# Shaping a minibinder against an algal nuclear pore protein

The target was a nuclear pore protein, or possibly one domain of it, from the alga Hemiselmis andersenii. The binding site was a mostly helical surface, with a nonpolar patch bordered by polar and positively charged side chains.

Target sequence: MCRRHVKFLRAAVKWSQKGGVQGDEGLHLLLAMGHEAAGELALALPHYARSGTDAASSFATALVSNSMRMTTDERELLALRAVFLSLNVGRIDLAEALHKCCCASTQPNLLDAEGVRGNFCRQMLAACRRRAPPLFLMLRSTYHKVHSTEPTLREAVERIGESYFGVAAPRVGSKRAGEASPRGD

The starting design, a 67-residue minibinder, faced this site mainly with its third and fourth helices.

Starting sequence: DIEELAELSKSLTPEELYEKLKTMMERRGSKDYAEILELVKEEEPSLVRELLEIYANAVRSEERARR

In silico complex, binder last:
């Protein structure tokens, strides 16, 4: 897809957003595929995340194709970021479908369903459905090592906490009585 | 230990499960997590099983990663 078609599709998506919440899901998918075909995965991801739930398989295929040279750890972080991005744009049905596709992917597998990152992903999705803040607080704390050292994932978790649970991000470098973690203060 | 509690949880009341889970968290040095558990006991006891699942999976994942 040439750059002129991508510009046209971006304008069409922007126009459709003024008539709807997230814009036309089909236009987002076309734009995502156009960016991917141009080798621009970082630009494709936000549009894949706003596509319809039926696009989950195409989304996972794009992740597989663009992670062939990554380590297992890098690949799993990519999958987590993609799922959490879908959550943060309000597409929990897509996020769940993408999680299943990532766990089912082969050559390579994007996400080990029984590993640390796979469990974190599955349980975060369940917590978002439940919308119970104590579940999120437990998840953020017990999986701290998964999300604290990768800035994009840390920020995604913070946004999930704010948007689904009303939980403020932890303060960095500030320590006073009553300002420990959100869970116990 | 955690696997025994997870299996037993199917037959326990939320209050019984709360006490056993709290004891286990404290024994493992996880008393910050017991404080989160305390928050749900009085307001929404049904969450105790969901908290057990989160805690158990985190423990399992840590143990697998050490191998």

Each variant was built on the best design so far, the current lead, and compared with it. All structures and binding effects were computed rather than measured, so they may be mistaken.

## The nonpolar patch and its rim

The first variant put isoleucine in place of the binder's Asp32, serine in place of Val40, and phenylalanine in place of both Leu47 and Asn57. Val40 had rested on the target's Pro134, and Leu47 on Ala132 and Leu135; Asn57 had only grazed the target, and Asp32 had no lasting contact. The combination was predicted to be strongly deleterious. No reliable bound arrangement emerged, perhaps because nonpolar packing was disturbed, though no single edit could be blamed.

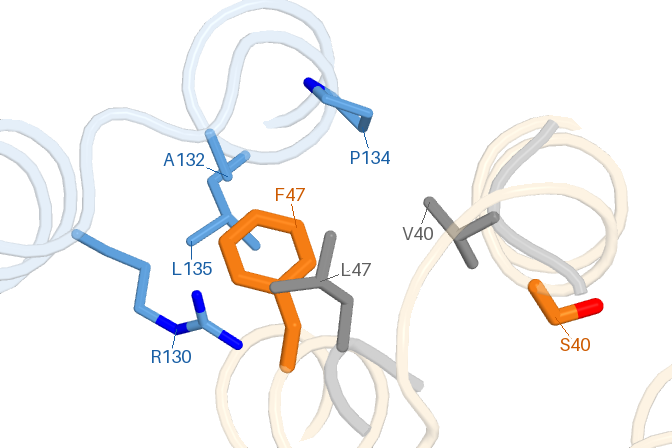
Phenylalanine for Leu47 and serine for Val40 are overlaid on the lead's pose, with old side chains gray, new ones orange, and target Arg130, Ala132, Pro134 and Leu135 blue. Only one of the repeated predictions is pictured each time, with dashes for its possible hydrogen bonds; the description keeps to bonds found in a majority of the models.

Next came proline in place of the binder's Ile36, threonine for Ser46, leucine for Ile54 and tyrosine for Asn57. On the target, Ile36 had touched Leu137 and Met138, Ser46 had hydrogen-bonded to Arg130, and Ile54 had lain against Gln123, Leu135, Met138 and Leu139. This variant was predicted to bind far more weakly and could not be placed with confidence. Proline may have disrupted the third helix, but its effect was not isolated.

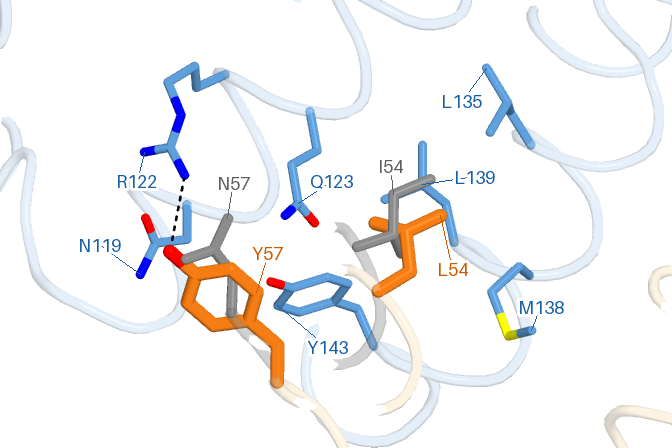
Leucine for Ile54 and tyrosine for Asn57 appear with target Asn119, Arg122, Gln123, Leu135, Met138, Leu139 and Tyr143.

Leucine was then tried in place of the binder's Ala58, which sat against the target's Thr142 and Tyr143. The edit was predicted to diminish binding sharply. It left no dependable pose, suggesting that the helices approached too closely here for a bulky side chain.

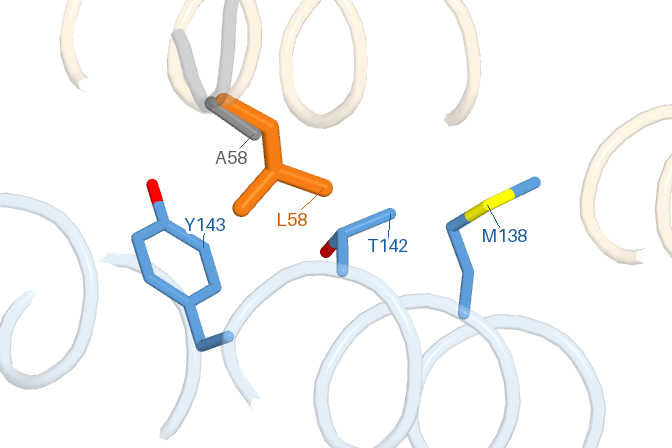
Leucine for Ala58 is overlaid on the lead's pose beside target Met138, Thr142 and Tyr143.

Methionine in place of the binder's Leu39 changed a third-helix residue with no consistent target contact. The predicted effect was neutral, and the edit was not kept. Methionine reached the target's Pro133, Pro134 and Leu137, but this peripheral packing apparently added little.

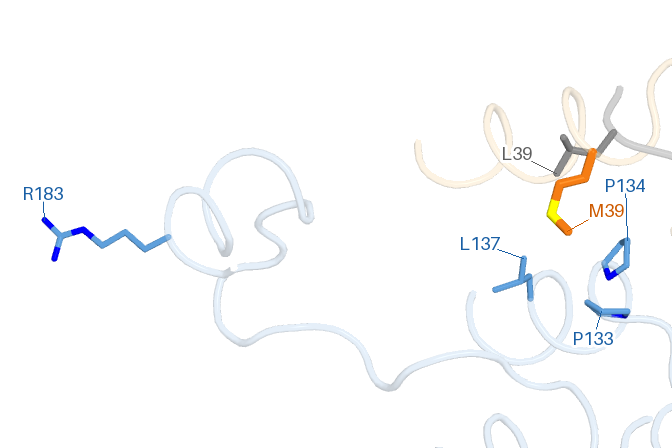
Methionine for Leu39 is shown with target Pro133, Pro134, Leu137 and Arg183.

Another variant had aspartate in place of the binder's Leu47, the residue lying against the target's Ala132 and Leu135. It was predicted to bind much more weakly. No trustworthy complex emerged, plausibly because a short, charged side chain is costly to bury against nonpolar groups.

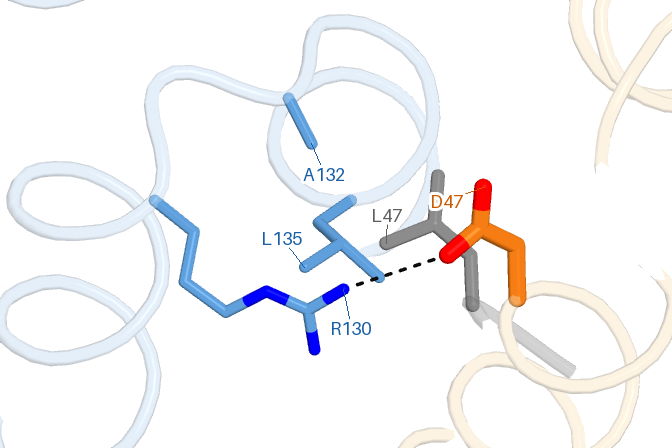
Aspartate for Leu47 appears with target Arg130, Ala132 and Leu135.

Phenylalanine in place of the binder's Leu47 returned, now with asparagine for Asp32, leucine for Glu35 and valine for Ile36. Leu47 and Ile36 had touched the nonpolar patch, whereas neither acidic residue had a steady partner. Together, the edits were predicted to be highly deleterious, and the binder's placement became uncertain. Resizing the nonpolar side chains may have spoiled the fit, although phenylalanine was never tested alone.

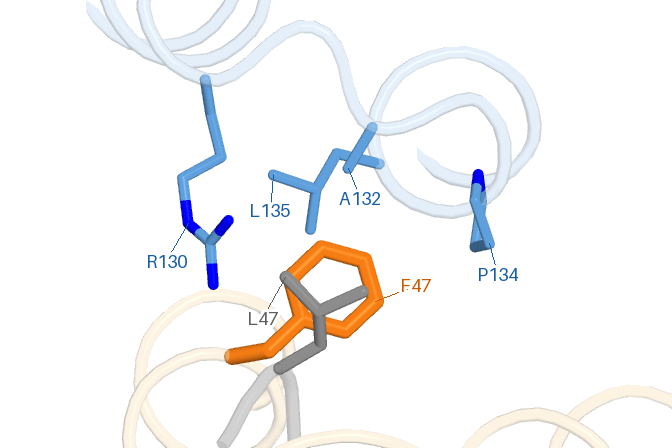
Phenylalanine for Leu47 is overlaid on the lead's pose near target Arg130, Ala132, Pro134 and Leu135.

## Around the target's Gln123

Glutamine in place of the binder's Glu53 removed the charge from a residue that only brushed the target's Gln123. This was predicted to diminish binding greatly, with no clear bound pose. The old contact did not explain so large an effect, though attraction to the target's nearby Arg122 may have mattered.

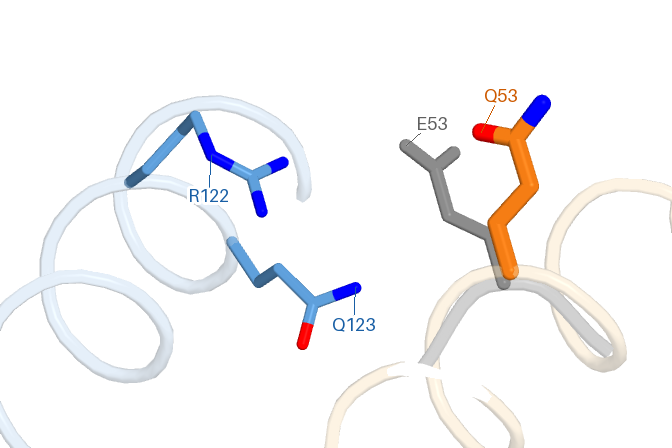
Glutamine for Glu53 is overlaid on the lead's pose beside target Arg122 and Gln123.

One position along, tyrosine went in place of the binder's Ile54, which touched the target's Gln123, Leu135, Met138 and Leu139. The swap was predicted to be neutral, so the starting design remained the current lead. Tyrosine hydrogen-bonded to the backbone of the target's Gln123 and Ala127 and kept the old packing except against Met138. The gains and loss may have cancelled out.

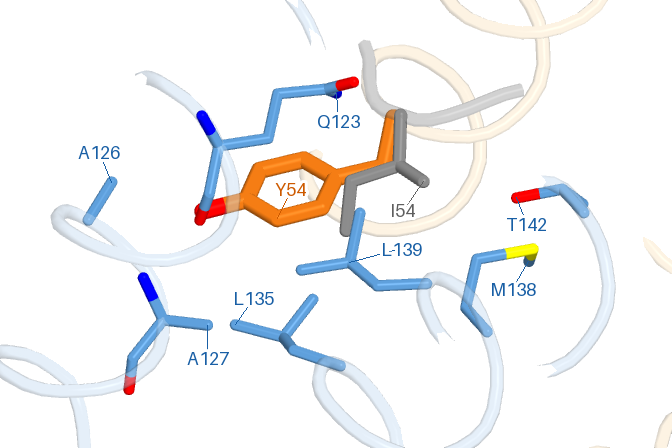
Tyrosine for Ile54 is shown among target Gln123, Ala126, Ala127, Leu135, Met138, Leu139 and Thr142.

## The binder's third helix

Methionine was tried in place of the binder's Tyr33, which leaned on the target's Met138 and Thr142. The edit was predicted to boost binding, and this variant became the current lead. Methionine kept both partners and added the target's Ser141, while the binder's Leu47 lost touch with Leu135. A flexible chain probably followed this surface better than a rigid ring.

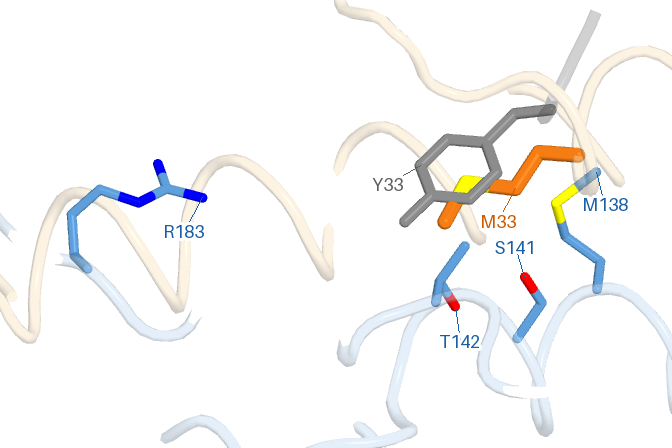
Methionine for Tyr33 appears with target Met138, Ser141, Thr142 and Arg183.

With Met33 carried forward, methionine again went in place of the binder's Leu39, which now skimmed the target's Leu137. It was predicted to be neutral and was set aside. Methionine made fuller contact with Leu137, but trading one nonpolar side chain for another here seemed to matter little.

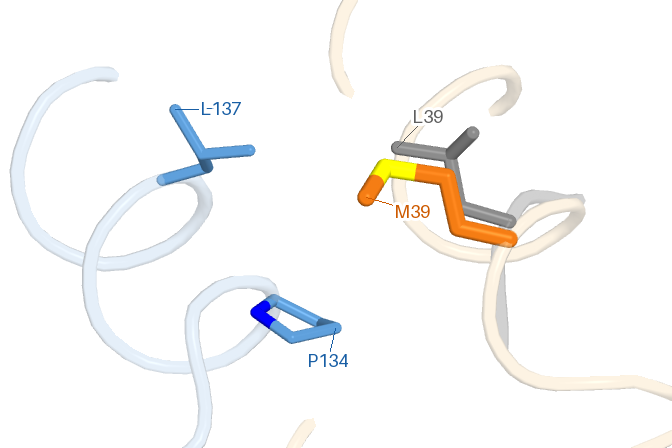
Methionine for Leu39 is drawn beside target Pro134 and Leu137.

## The far end of the binder's fourth helix

Methionine in place of the binder's Asn57 altered a residue that by now lay against the target's Gln123. The variant was predicted to bind more weakly and was dropped. Methionine touched the target's Asn119 and Gln123; elsewhere, the binder's Leu39 gained target Pro134, and Leu47 traded target Ala132 for Leu135. These contacts offered no clear explanation.

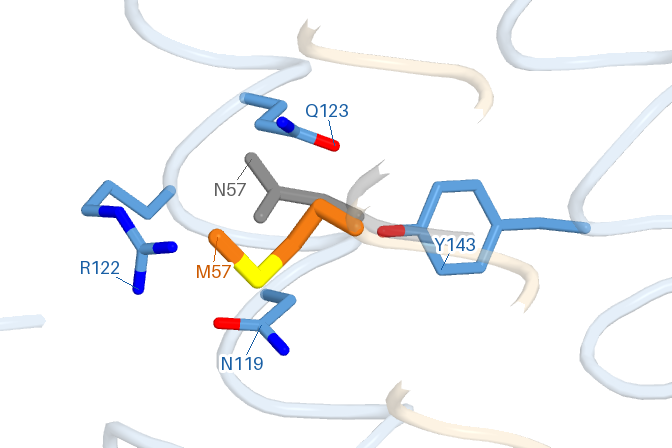
Methionine for Asn57 is shown with target Asn119, Arg122, Gln123 and Tyr143.

The following variant combined methionine in place of both Leu39 and Asn57 with isoleucine for Ser61 and glutamate for Ala65. In the current lead, Leu39 grazed the target's Leu137, Asn57 met Gln123, Ser61 touched Val116 and hydrogen-bonded to Asn119, and Ala65 just reached Val116. The set was predicted to be beneficial, and all four edits were carried forward.

Met39 now lay on the target's Pro134 and Leu137. Met57 and Ile61 both covered the target's Val116 and Tyr143, with Met57 also touching Asn119, and Glu65 formed a salt bridge with target Lys145. The binder's Glu44 also gained a salt bridge to Arg130, and its Ile54 reached Thr142. Met57 may have needed a nonpolar neighbor such as Ile61, but no edit could be credited individually.

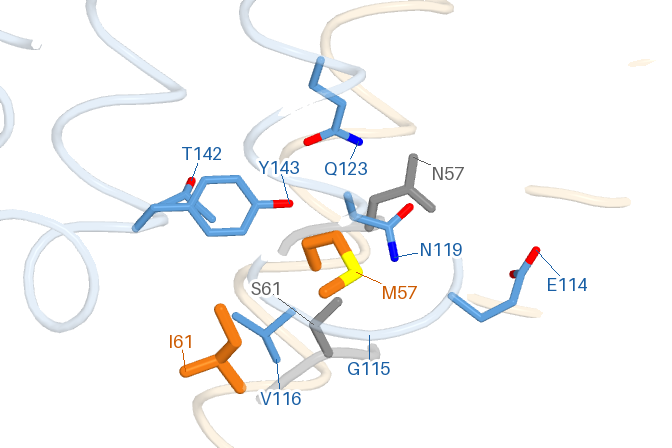
Methionine for Asn57 and isoleucine for Ser61 appear with target Glu114, Gly115, Val116, Asn119, Gln123, Thr142 and Tyr143.

## The middle of the binder's fourth helix

Alanine in place of the binder's Leu51 shortened a side chain that pressed on the target's Leu135 and Met138. This variant was predicted to bind more tightly and became the current lead. Alanine retained Met138, while the binder's Val40 picked up target Leu135 and its Met39 lost Leu137. Less bulk may have let the surfaces settle together more comfortably.

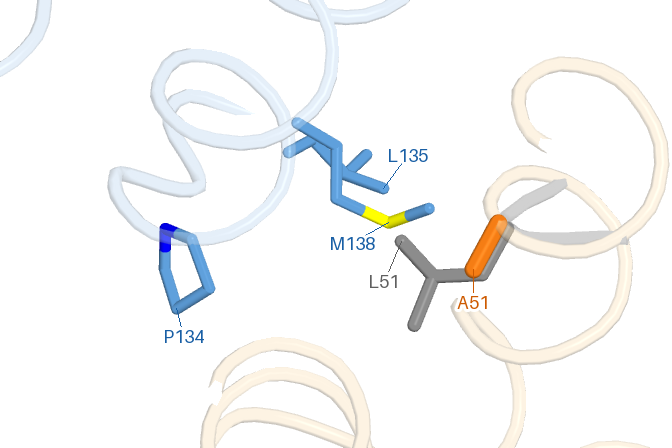
Alanine for Leu51 is drawn with target Pro134, Leu135 and Met138.

Aspartate then went in place of the binder's Glu53, which by this stage had a salt bridge to the target's Arg122 and a backbone hydrogen bond to Gln123. The edit was predicted to be neutral, so glutamate stayed. Aspartate preserved both interactions and added packing and hydrogen bonding with Gln123. Taken with the earlier glutamine result, this suggested that charge mattered more than length.

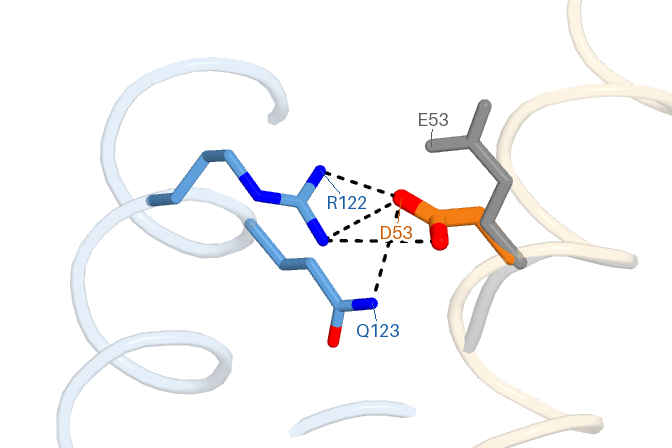
Aspartate for Glu53 appears beside target Arg122 and Gln123.

Aspartate was also tried in place of the binder's Glu50, which lay against the target's Arg130 and Leu135 and formed a salt bridge with the arginine. Predicted binding was essentially unchanged, and the current lead stood. The salt bridge and the Leu135 contact survived, which probably explained the tolerance.

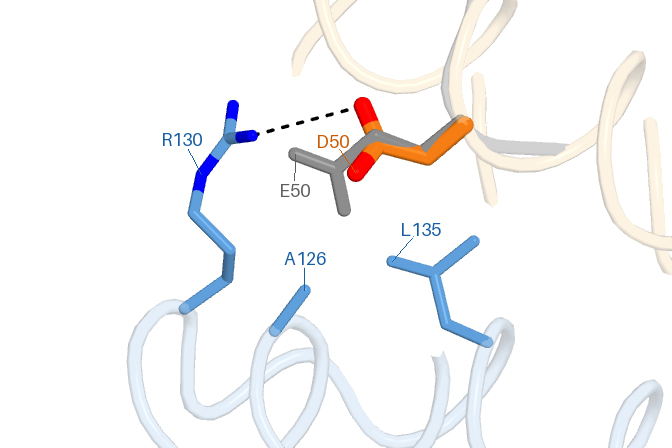
Aspartate for Glu50 is shown with target Ala126, Arg130 and Leu135.

## The interface as a whole

The best design carried Met33, Met39, Ala51, Met57, Ile61 and Glu65. It was predicted to bind far more tightly than the start, with a confidently modelled interface.

Final sequence: DIEELAELSKSLTPEELYEKLKTMMERRGSKDMAEILEMVKEEEPSLVREALEIYAMAVRIEERERR

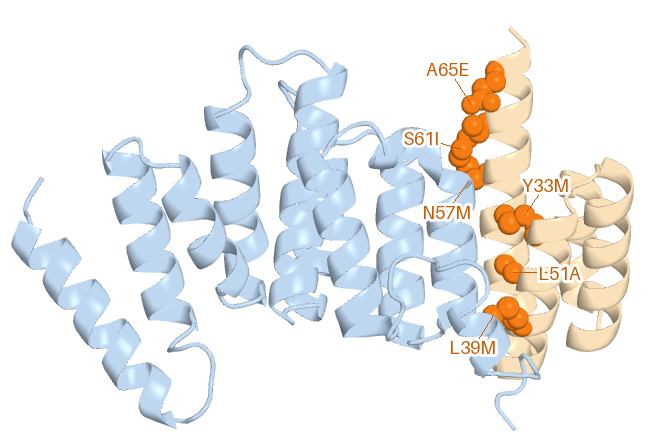
The final complex shows the target in pale blue and the binder in pale orange, with side chains that differ from the start as orange spheres.

The predictions favored closely fitted nonpolar side chains over the target's Pro134, Leu135, Met138 and Thr142. The binder supplied flexible Met33, branched Ile36, Val40 and Ile54, and small alanines at 51 and 58. Tyrosine was tolerated at 54, and either leucine or methionine suited 39. Nonpolar Met57 and Ile61, favored as part of a set, extended this surface onto the target's Val116 and Tyr143.

Around the rim, the favored design matched acids to the target's positive charges: binder positions 44 and 50 to Arg130, 53 to Arg122, and 65 to Lys145. Either acid served at 50 and 53. The predictions argued against removing the charge at 53, putting an acid at 47, adding bulk at 58, or introducing methionine at 57 on its own.